The starting design is a nanobody that sits against a mostly helical face of the plasmid stabilization protein ParE from Rhodobacterales, using all three CDRs and part of its framework.

Target sequence: MKPWRLTPRAQDSLIDIALWTLDTFGPVQAELYEEELVARCTAAAEGRASTQDCALLLDDGAATGLRFTRAGEHFAVFLETEAEVIFVDFLHARTDLPARIAALRALRG

Starting nanobody: EVQLVESGGGVVQPGGSLRLSCVASRITYNLLLVAWYRQTPGNQRDWLATITVNGRTKYADSVKGRFTVSRDNAKNTVYLQMNSLRPEDTALYYCRDFFIGYWGQGTLVTVSS

Modelled complex:
């Protein structure tokens, strides 16, 4: 089974999600939601999650090297190497996903 | 395995102060989002305060102005400074990183005259 890790951007996103959830729904919901997000990361790394190519989210369909899976109200965006799965961001499902994915692709170049 | 270990509890008089410590058992682990809780027998754990790796903080209304959370990244340690302590602050205090997910044994704070 592949290990997984978070980039600094993904860490910041999880922190922001936790703080927002804490403010909006309180600490119990914040803890439960963060546990769900971590469990989805594990499922994706172990090949137990449905994943899709981020190119499907771009208007021009250009290759990105990134995949995504649904994690609660977010999409967990990651790349996979032979050794590990690396999560690069968590994007709210209702955000401008094409713009956000294009920005993430640019940061990898 | 990574564990958070709480310490610094003790007996103090009302109006007194204590500083609790929360230390990761391995220095190489990055504590991203640490929260302090307390619990009295027969009750649910109450969230008190949270601090991020970048130093952002949030507090429950019940302790705002009296408790301060801080961190020392070089020591991989998070602190809870408790001032103006009251008998109702008597509890077992825990810290937890949201991403590690384990509860420690806690540290007991007793505030009594």
């Amino acid at each position: 089974m592949k290990p997984w890790r978070l980039t600094p951007r993904a860490q910041d996103s999880l922190i922001d999600i936790a703080l927002w959830t804490l403010d909006t729904f309180g600490p119990v919901q914040a803890e439960l939601y963060e546990e769900e997000l971590v469990a989805r990361c594990t499922a994706a790394a172990e090949g137990r999650a449905s994943t899709q190519d981020c190119a499907l989210l771009l208007d021009d369909g250009a290759a990105t090297g990134l995949r995504f899976t649904r994690a609660g109200e977010h999409f967990a965006v990651f790349l996979e190497t032979e050794a590990e799965v690396i999560f690069v961001d968590f994007l709210h499902a209702r955000t401008d996903l094409p713009a956000r994915i294009a920005a993430l692709r640019a940061l990898r170049g | 395995e990574v564990q958070l270990v709480e310490s610094g509890g003790g007996v103090v008089q009302p109006g007194g102060s204590l500083r609790l410590s929360c230390v990761a058992s391995r220095i190489t682990y990055n504590l991203l989002l640490v929260a302090w809780y307390r619990q009295t027998p027969g009750n649910q754990r109450d969230w008190l305060a949270t601090i991020t790796v970048n130093g952002r903080t949030k507090y429950a209304d019940s302790v705002k102005g009296r408790f301060t959370v801080s961190r020392d990244n070089a020591k991989n340690t998070v602190y809870l400074q408790m001032n103006s302590l009251r008998p109702e602050d008597t509890a077992l205090y825990y810290c937890r990183d949201f991403f590690i997910g384990y509860w420690g044994q806690g540290t007991l704070v007793t505030v009594s005259s």

Numbering runs sequentially along each chain, with no antibody scheme. Structures and outcomes alike come from computation, so nothing said here about binding has been measured.

In CDR1, binder L32 and L33 rest against target Q11 and I15, respectively. In CDR2, T52 meets target I15 and L19, R56 forms a salt bridge with target D16, and K58 lies along target L19 and L22 while pairing with D23. In CDR3, R96 pairs with target E35, F98 covers target A18, A30 and E31, and F99 reaches target L14, E34 and V38. From the framework, Y37 hydrogen-bonds to target E31, and W47 leans on target L22 and P27.

The first candidate, R56→N, is predicted to destabilize the complex. The shorter, neutral asparagine cannot reproduce this CDR2 arginine's salt bridge to target D16. The variant has no reliable placement, though, so it is unclear whether that loss is the cause.

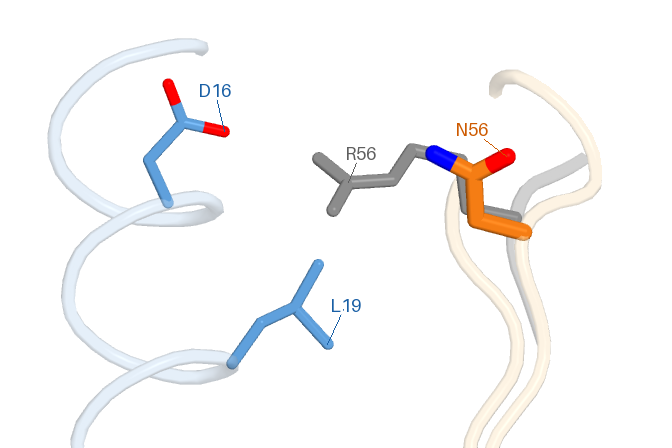
R56→N near target D16 and L19, with the old side chain gray, the new one orange and target residues blue. Here and below, any dashes link polar atoms that lie close in one sampled model; only those that persist from model to model count as bonds in the text.

With R56→G/K58→I, the modelled interaction gets much weaker, and no dependable binding mode emerges. CDR2 gives up the charges that paired with target D16 and D23. Isoleucine is hydrophobic enough for target L19 and L22 but lacks lysine's reach. Either replacement could be responsible.

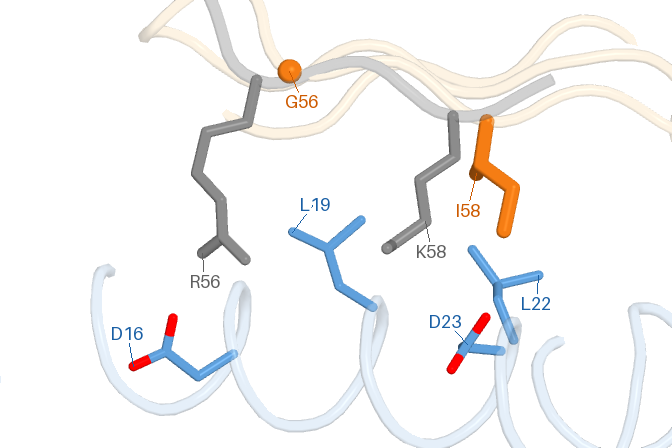
R56→G/K58→I with target D16, L19, L22 and D23.

L32→F/F99→I weakens the modelled interaction. The new CDR1 ring spreads from target Q11 onto L14 and I15, and binder R56 picks up target L19. In CDR3, the smaller I99 keeps target V38 but lets go of L14 and E34. The gains apparently fail to cover the losses, although the two replacements cannot be judged separately.

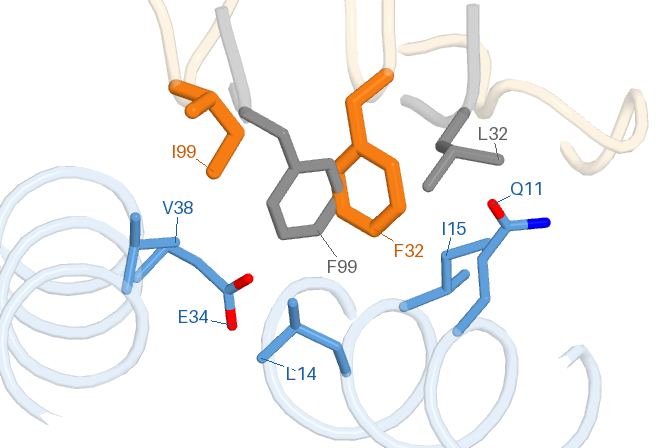
L32→F/F99→I with target Q11, L14, I15, E34 and V38.

K58→E/F98→G leaves predicted stability about the same. The nanobody shifts: E58 loses the salt bridge to target D23 and only grazes L22 and P27, while G98 brushes target E31, E34, E35 and V38. Binder L32 moves from target Q11 to L14, I15 and E34, as W47 leaves target L22 and T52 leaves target I15. The new arrangement may compensate, so this says little about either replacement in the original pose. The starting design remains the running best.

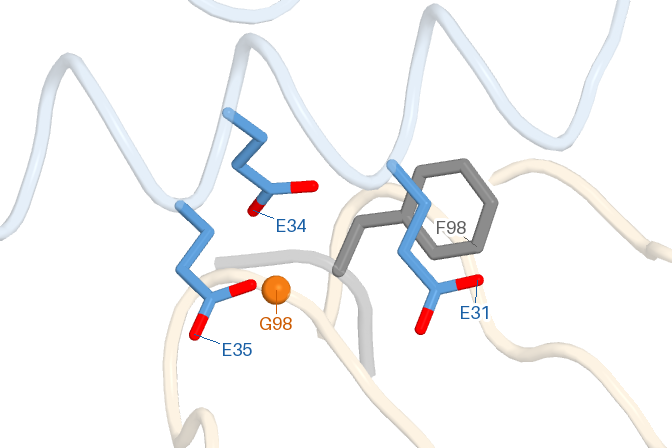
F98→G with target E31, E34 and E35, the old binder overlaid on the new pose.

R96→Y is predicted to destabilize the complex severely. This CDR3 arginine paired with target E35 on an acidic stretch of helix, and a neutral, rigid ring is probably a poor substitute there. The variant cannot be placed with any certainty.

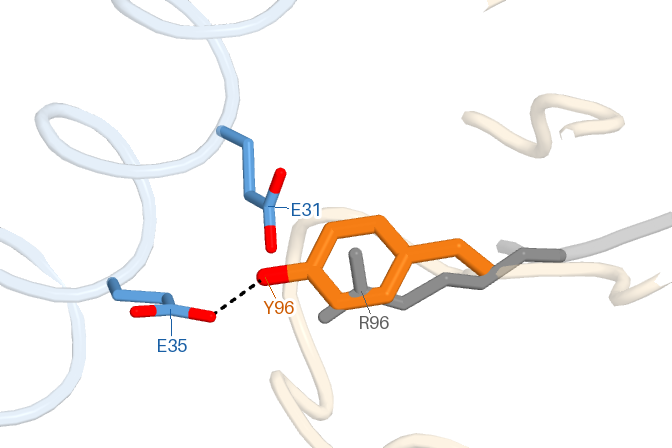
R96→Y beside target E31 and E35.

For L32→N/N54→Y, the modelled interaction is far weaker, with no settled pose. The CDR1 leucine against target Q11 turns polar, while a CDR2 position with no steady target contact gains a bulky ring. Lost hydrophobic packing is a plausible cause, but the tyrosine may contribute.

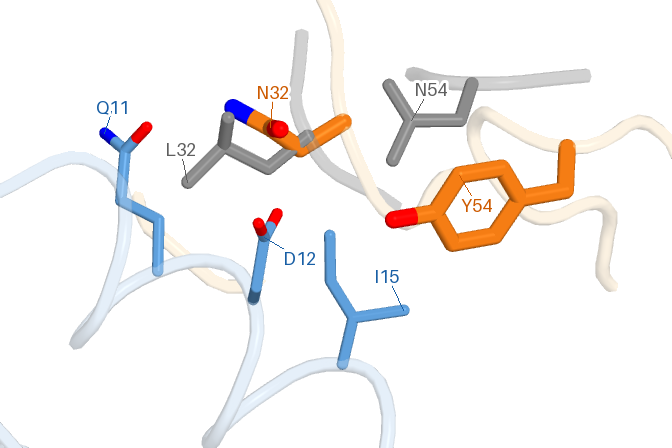
L32→N/N54→Y with target Q11, D12 and I15.

L32→Y/K58→I also brings a large predicted destabilization and leaves the binding mode unresolved. A larger, partly polar ring replaces the leucine at target Q11, and the charge facing target D23 is removed. K58→I has now appeared in two much weaker variants, which casts suspicion on it without isolating it.

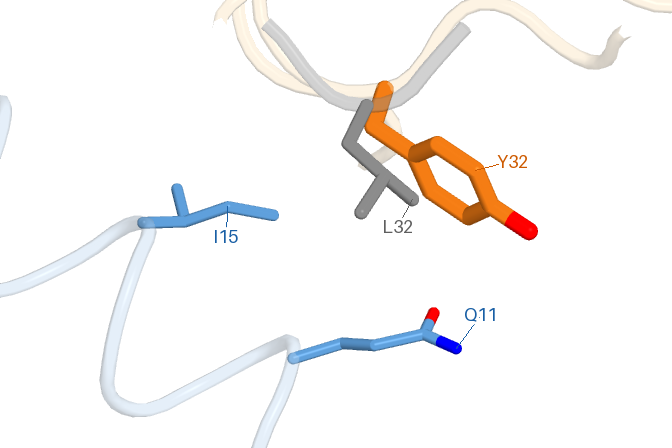
L32→Y beside target Q11 and I15.

T52→L/R56→K makes the modelled interaction much weaker. Lysine preserves the charge that faced target D16, though with different geometry, and leucine adds bulk where threonine already met target I15 and L19. Crowding is possible, but there is no trustworthy pose to check it against.

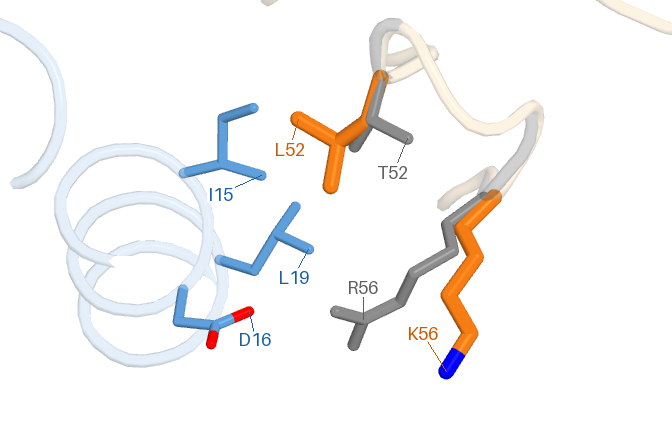
T52→L/R56→K with target I15, D16 and L19, the variant overlaid on the earlier design's pose.

L32→A/K58→I is predicted to destabilize the complex greatly, again without a clear placement. Alanine offers target Q11 much less surface, and isoleucine cannot pair with target D23. Small and large side chains at binder 32 have now both fared badly alongside I58, consistent with that shared replacement being a liability.

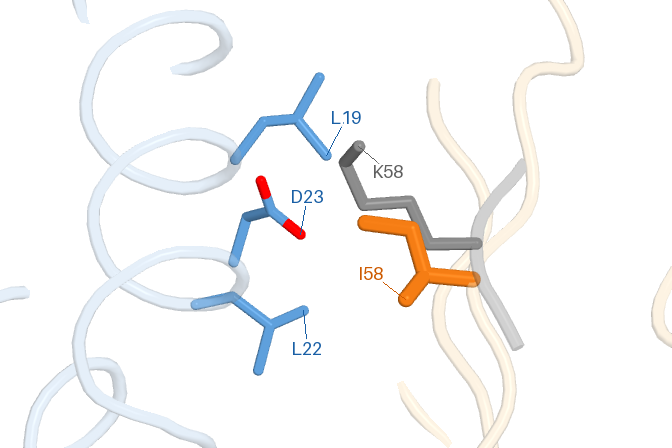
K58→I with target L19, L22 and D23.

With R96→D/F98→G, predicted stability drops sharply and the pose becomes uncertain. CDR3 now carries a negative charge where it paired with target E35, and it loses the ring over target A18, A30 and E31. Since G98 was tolerated in another pairing, charge repulsion is a reasonable suspect, though unproven.

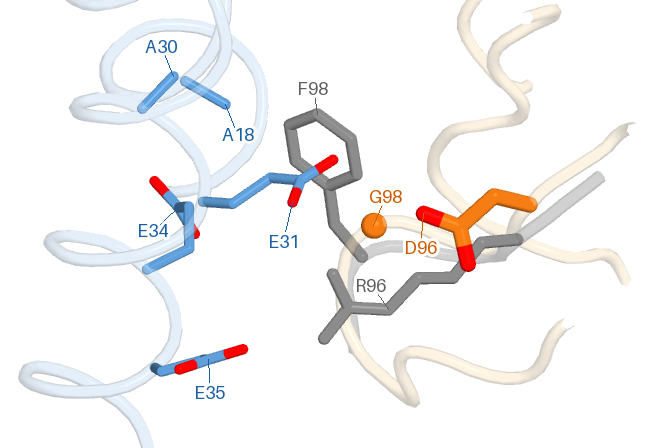
R96→D/F98→G with target A18, A30, E31, E34 and E35.

T50→R greatly weakens the modelled interaction. This CDR2 threonine made only glancing contact with target L22, and a long, charged side chain may not fit beside that hydrophobic surface. No reliable pose is available to confirm this.

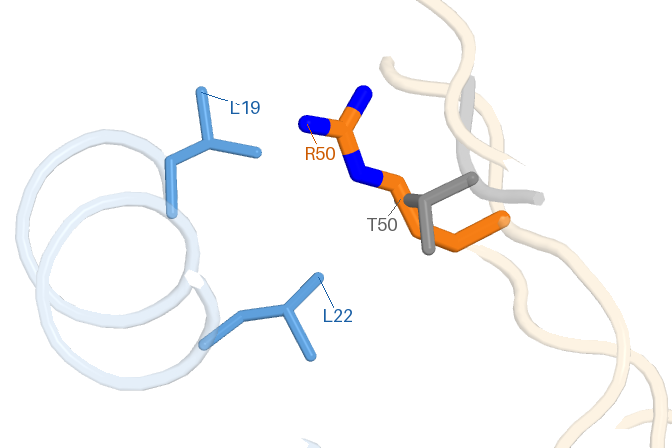
T50→R near target L19 and L22.

V34→M/R56→E is predicted to stabilize the complex and becomes the running best. Binder 34, in CDR1, has no steady target contact before or after, and E56 has none either, so the salt bridge to target D16 is evidently dispensable here. Elsewhere, binder L32 gains target I15 and R96 gains target E31. An indirect adjustment of the loops is possible, but the contacts do not show which replacement helps, or why glutamate is accepted where asparagine fared poorly.

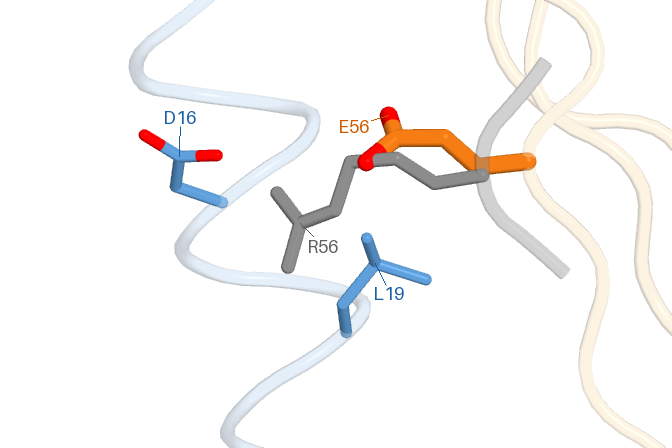
R56→E near target D16 and L19.

On that background, R96→K leaves the modelled interaction essentially unchanged. Arginine lay against target E31 and paired with E35, whereas lysine forms salt bridges with both. Together with the tyrosine result, this suggests that positive charge matters more than the particular group carrying it. The running best keeps R96.

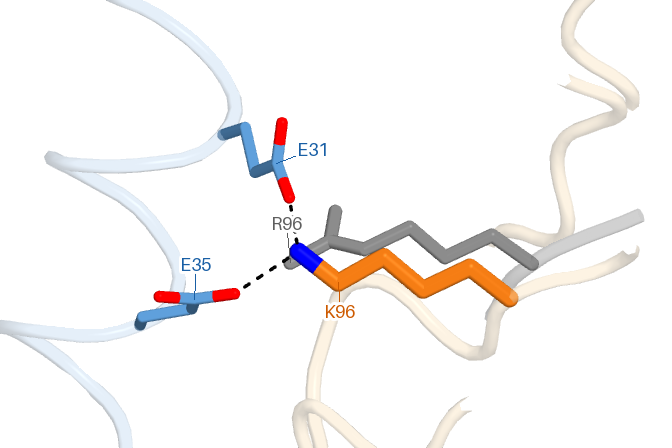
R96→K with target E31 and E35.

K58→Y is predicted to destabilize the complex substantially, and the nanobody no longer settles into a clear position. Tyrosine could in principle cover target L19 and L22, but it cannot form the salt bridge to D23. This lone replacement suggests that the original pose favors a flexible, positive side chain here.

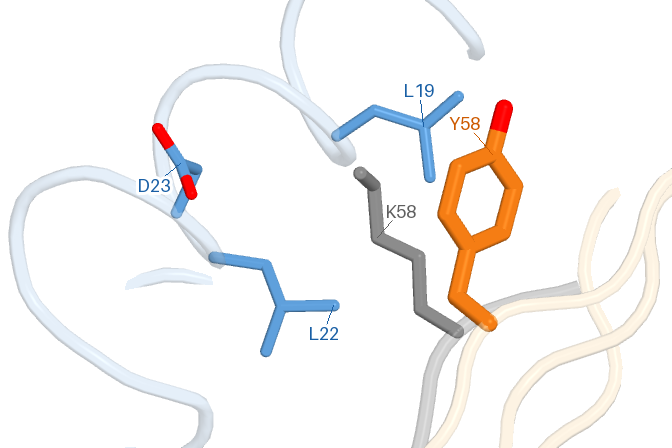
K58→Y with target L19, L22 and D23.

The modelled interaction gets far weaker with L32→T/F98→L. In the running best, binder L32 covers target Q11 and I15, and F98 covers target A30 and E31. Both replacements reduce hydrophobic surface, which may explain the result, but the pose is too uncertain to divide the blame.

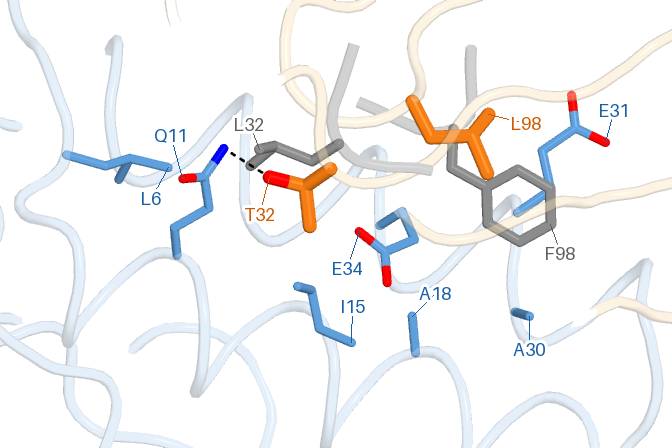
L32→T/F98→L with target L6, Q11, I15, A18, A30, E31 and E34.

K58→R strengthens the modelled interaction and is carried forward. Like lysine, arginine lies along target L19, L22 and D23 and forms a salt bridge with D23. The partners are unchanged, so the contacts alone do not explain the gain. Arginine's longer reach and broad, flat charged end may fit them better.

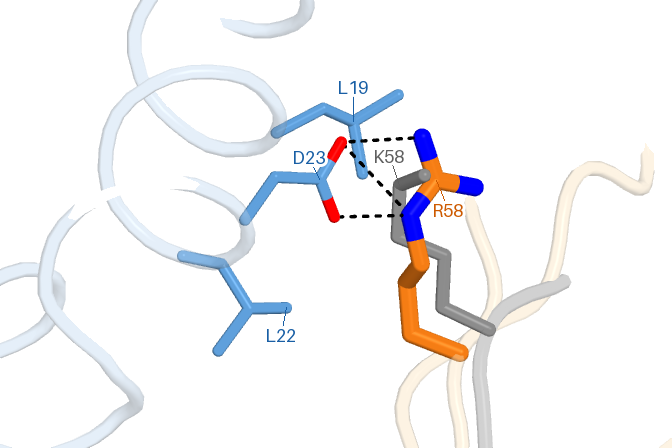
K58→R with target L19, L22 and D23.

L33→V/F99→I is predicted to stabilize the complex further, giving a new running best. Binder L33, which by now rests on target A18, gives way to a valine against I15. Binder 99 keeps target L14 and exchanges V38 for E34. Binder T50 also settles against target L22, and F98 regains target A18, so the smaller side chains may let their neighbors sit closer. F99→I was part of a weaker variant earlier, so the credit belongs to this pair on this background.

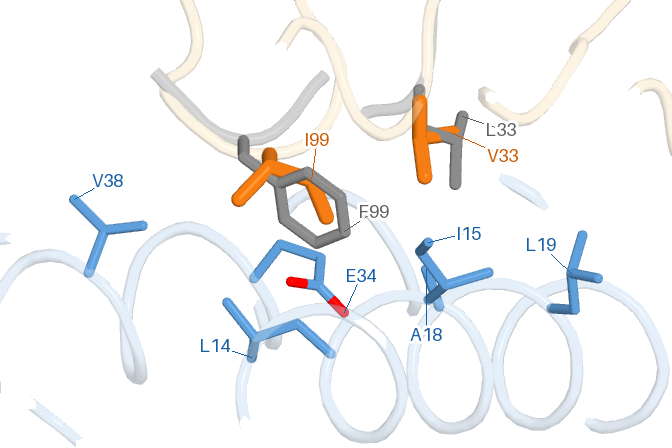
L33→V/F99→I with target L14, I15, A18, L19, E34 and V38.

With V33→W, the modelled interaction becomes much weaker. The large CDR1 ring leaves target I15 for A18, A30 and E34. Binder F98 loses target A18 and A30, and I99 loses target E34, so tryptophan appears to displace CDR3 from surface it already covered. Binder R96 gains a salt bridge to target E35, which is evidently not enough to compensate.

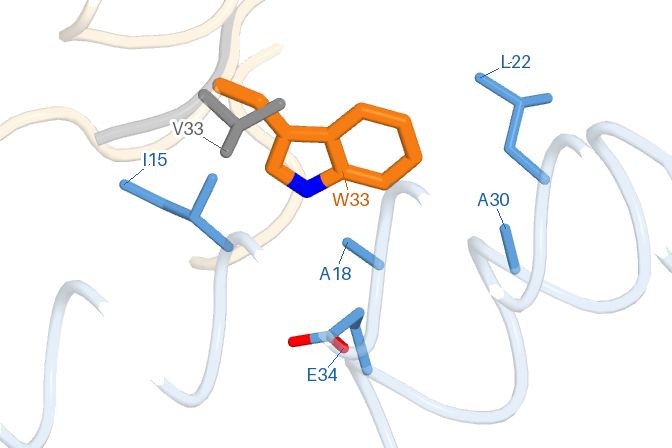
V33→W with target I15, A18, L22, A30 and E34.

The best design overall carries L33→V/V34→M/R56→E/K58→R/F99→I. It has a confidently modelled interface and is predicted to form a far more stable complex than the starting nanobody.

Final sequence: EVQLVESGGGVVQPGGSLRLSCVASRITYNLLVMAWYRQTPGNQRDWLATITVNGETRYADSVKGRFTVSRDNAKNTVYLQMNSLRPEDTALYYCRDFIIGYWGQGTLVTVSS

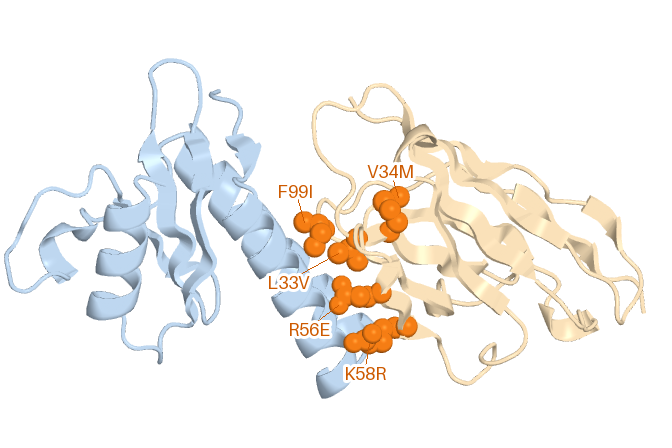
The final complex, with the target pale blue, the binder pale orange and side chains that differ from the start as orange spheres.

For this target, the predictions favor closely fitted hydrophobic side chains with well-placed positive charges beside them. Binder L32 and V33 cover target I15, F98 spreads over target A18, A30, E31 and E34, and I99 meets target L14 and E34. Around target L19 and L22, the design keeps small threonines at binder 50 and 52, plus framework W47. Binder N30 and Y37 hydrogen-bond to target Q11 and E31, though neither these residues nor W47 were varied.

The favored charges are arginine at binder 58, spanning target L19 and L22 to reach D23, and arginine or lysine at binder 96, facing target E31 and E35. Binder 56 need not pair with target D16, since the final glutamate simply rests against target L19.

The predictions argue most clearly against tyrosine at binder 58 or 96, arginine at 50 and tryptophan at 33. Isoleucine at 58, aspartate at 96 and departures from leucine at 32 also look unfavorable, but were only tried in pairs. Added bulk appears especially costly when it takes over target surface that another loop already covers.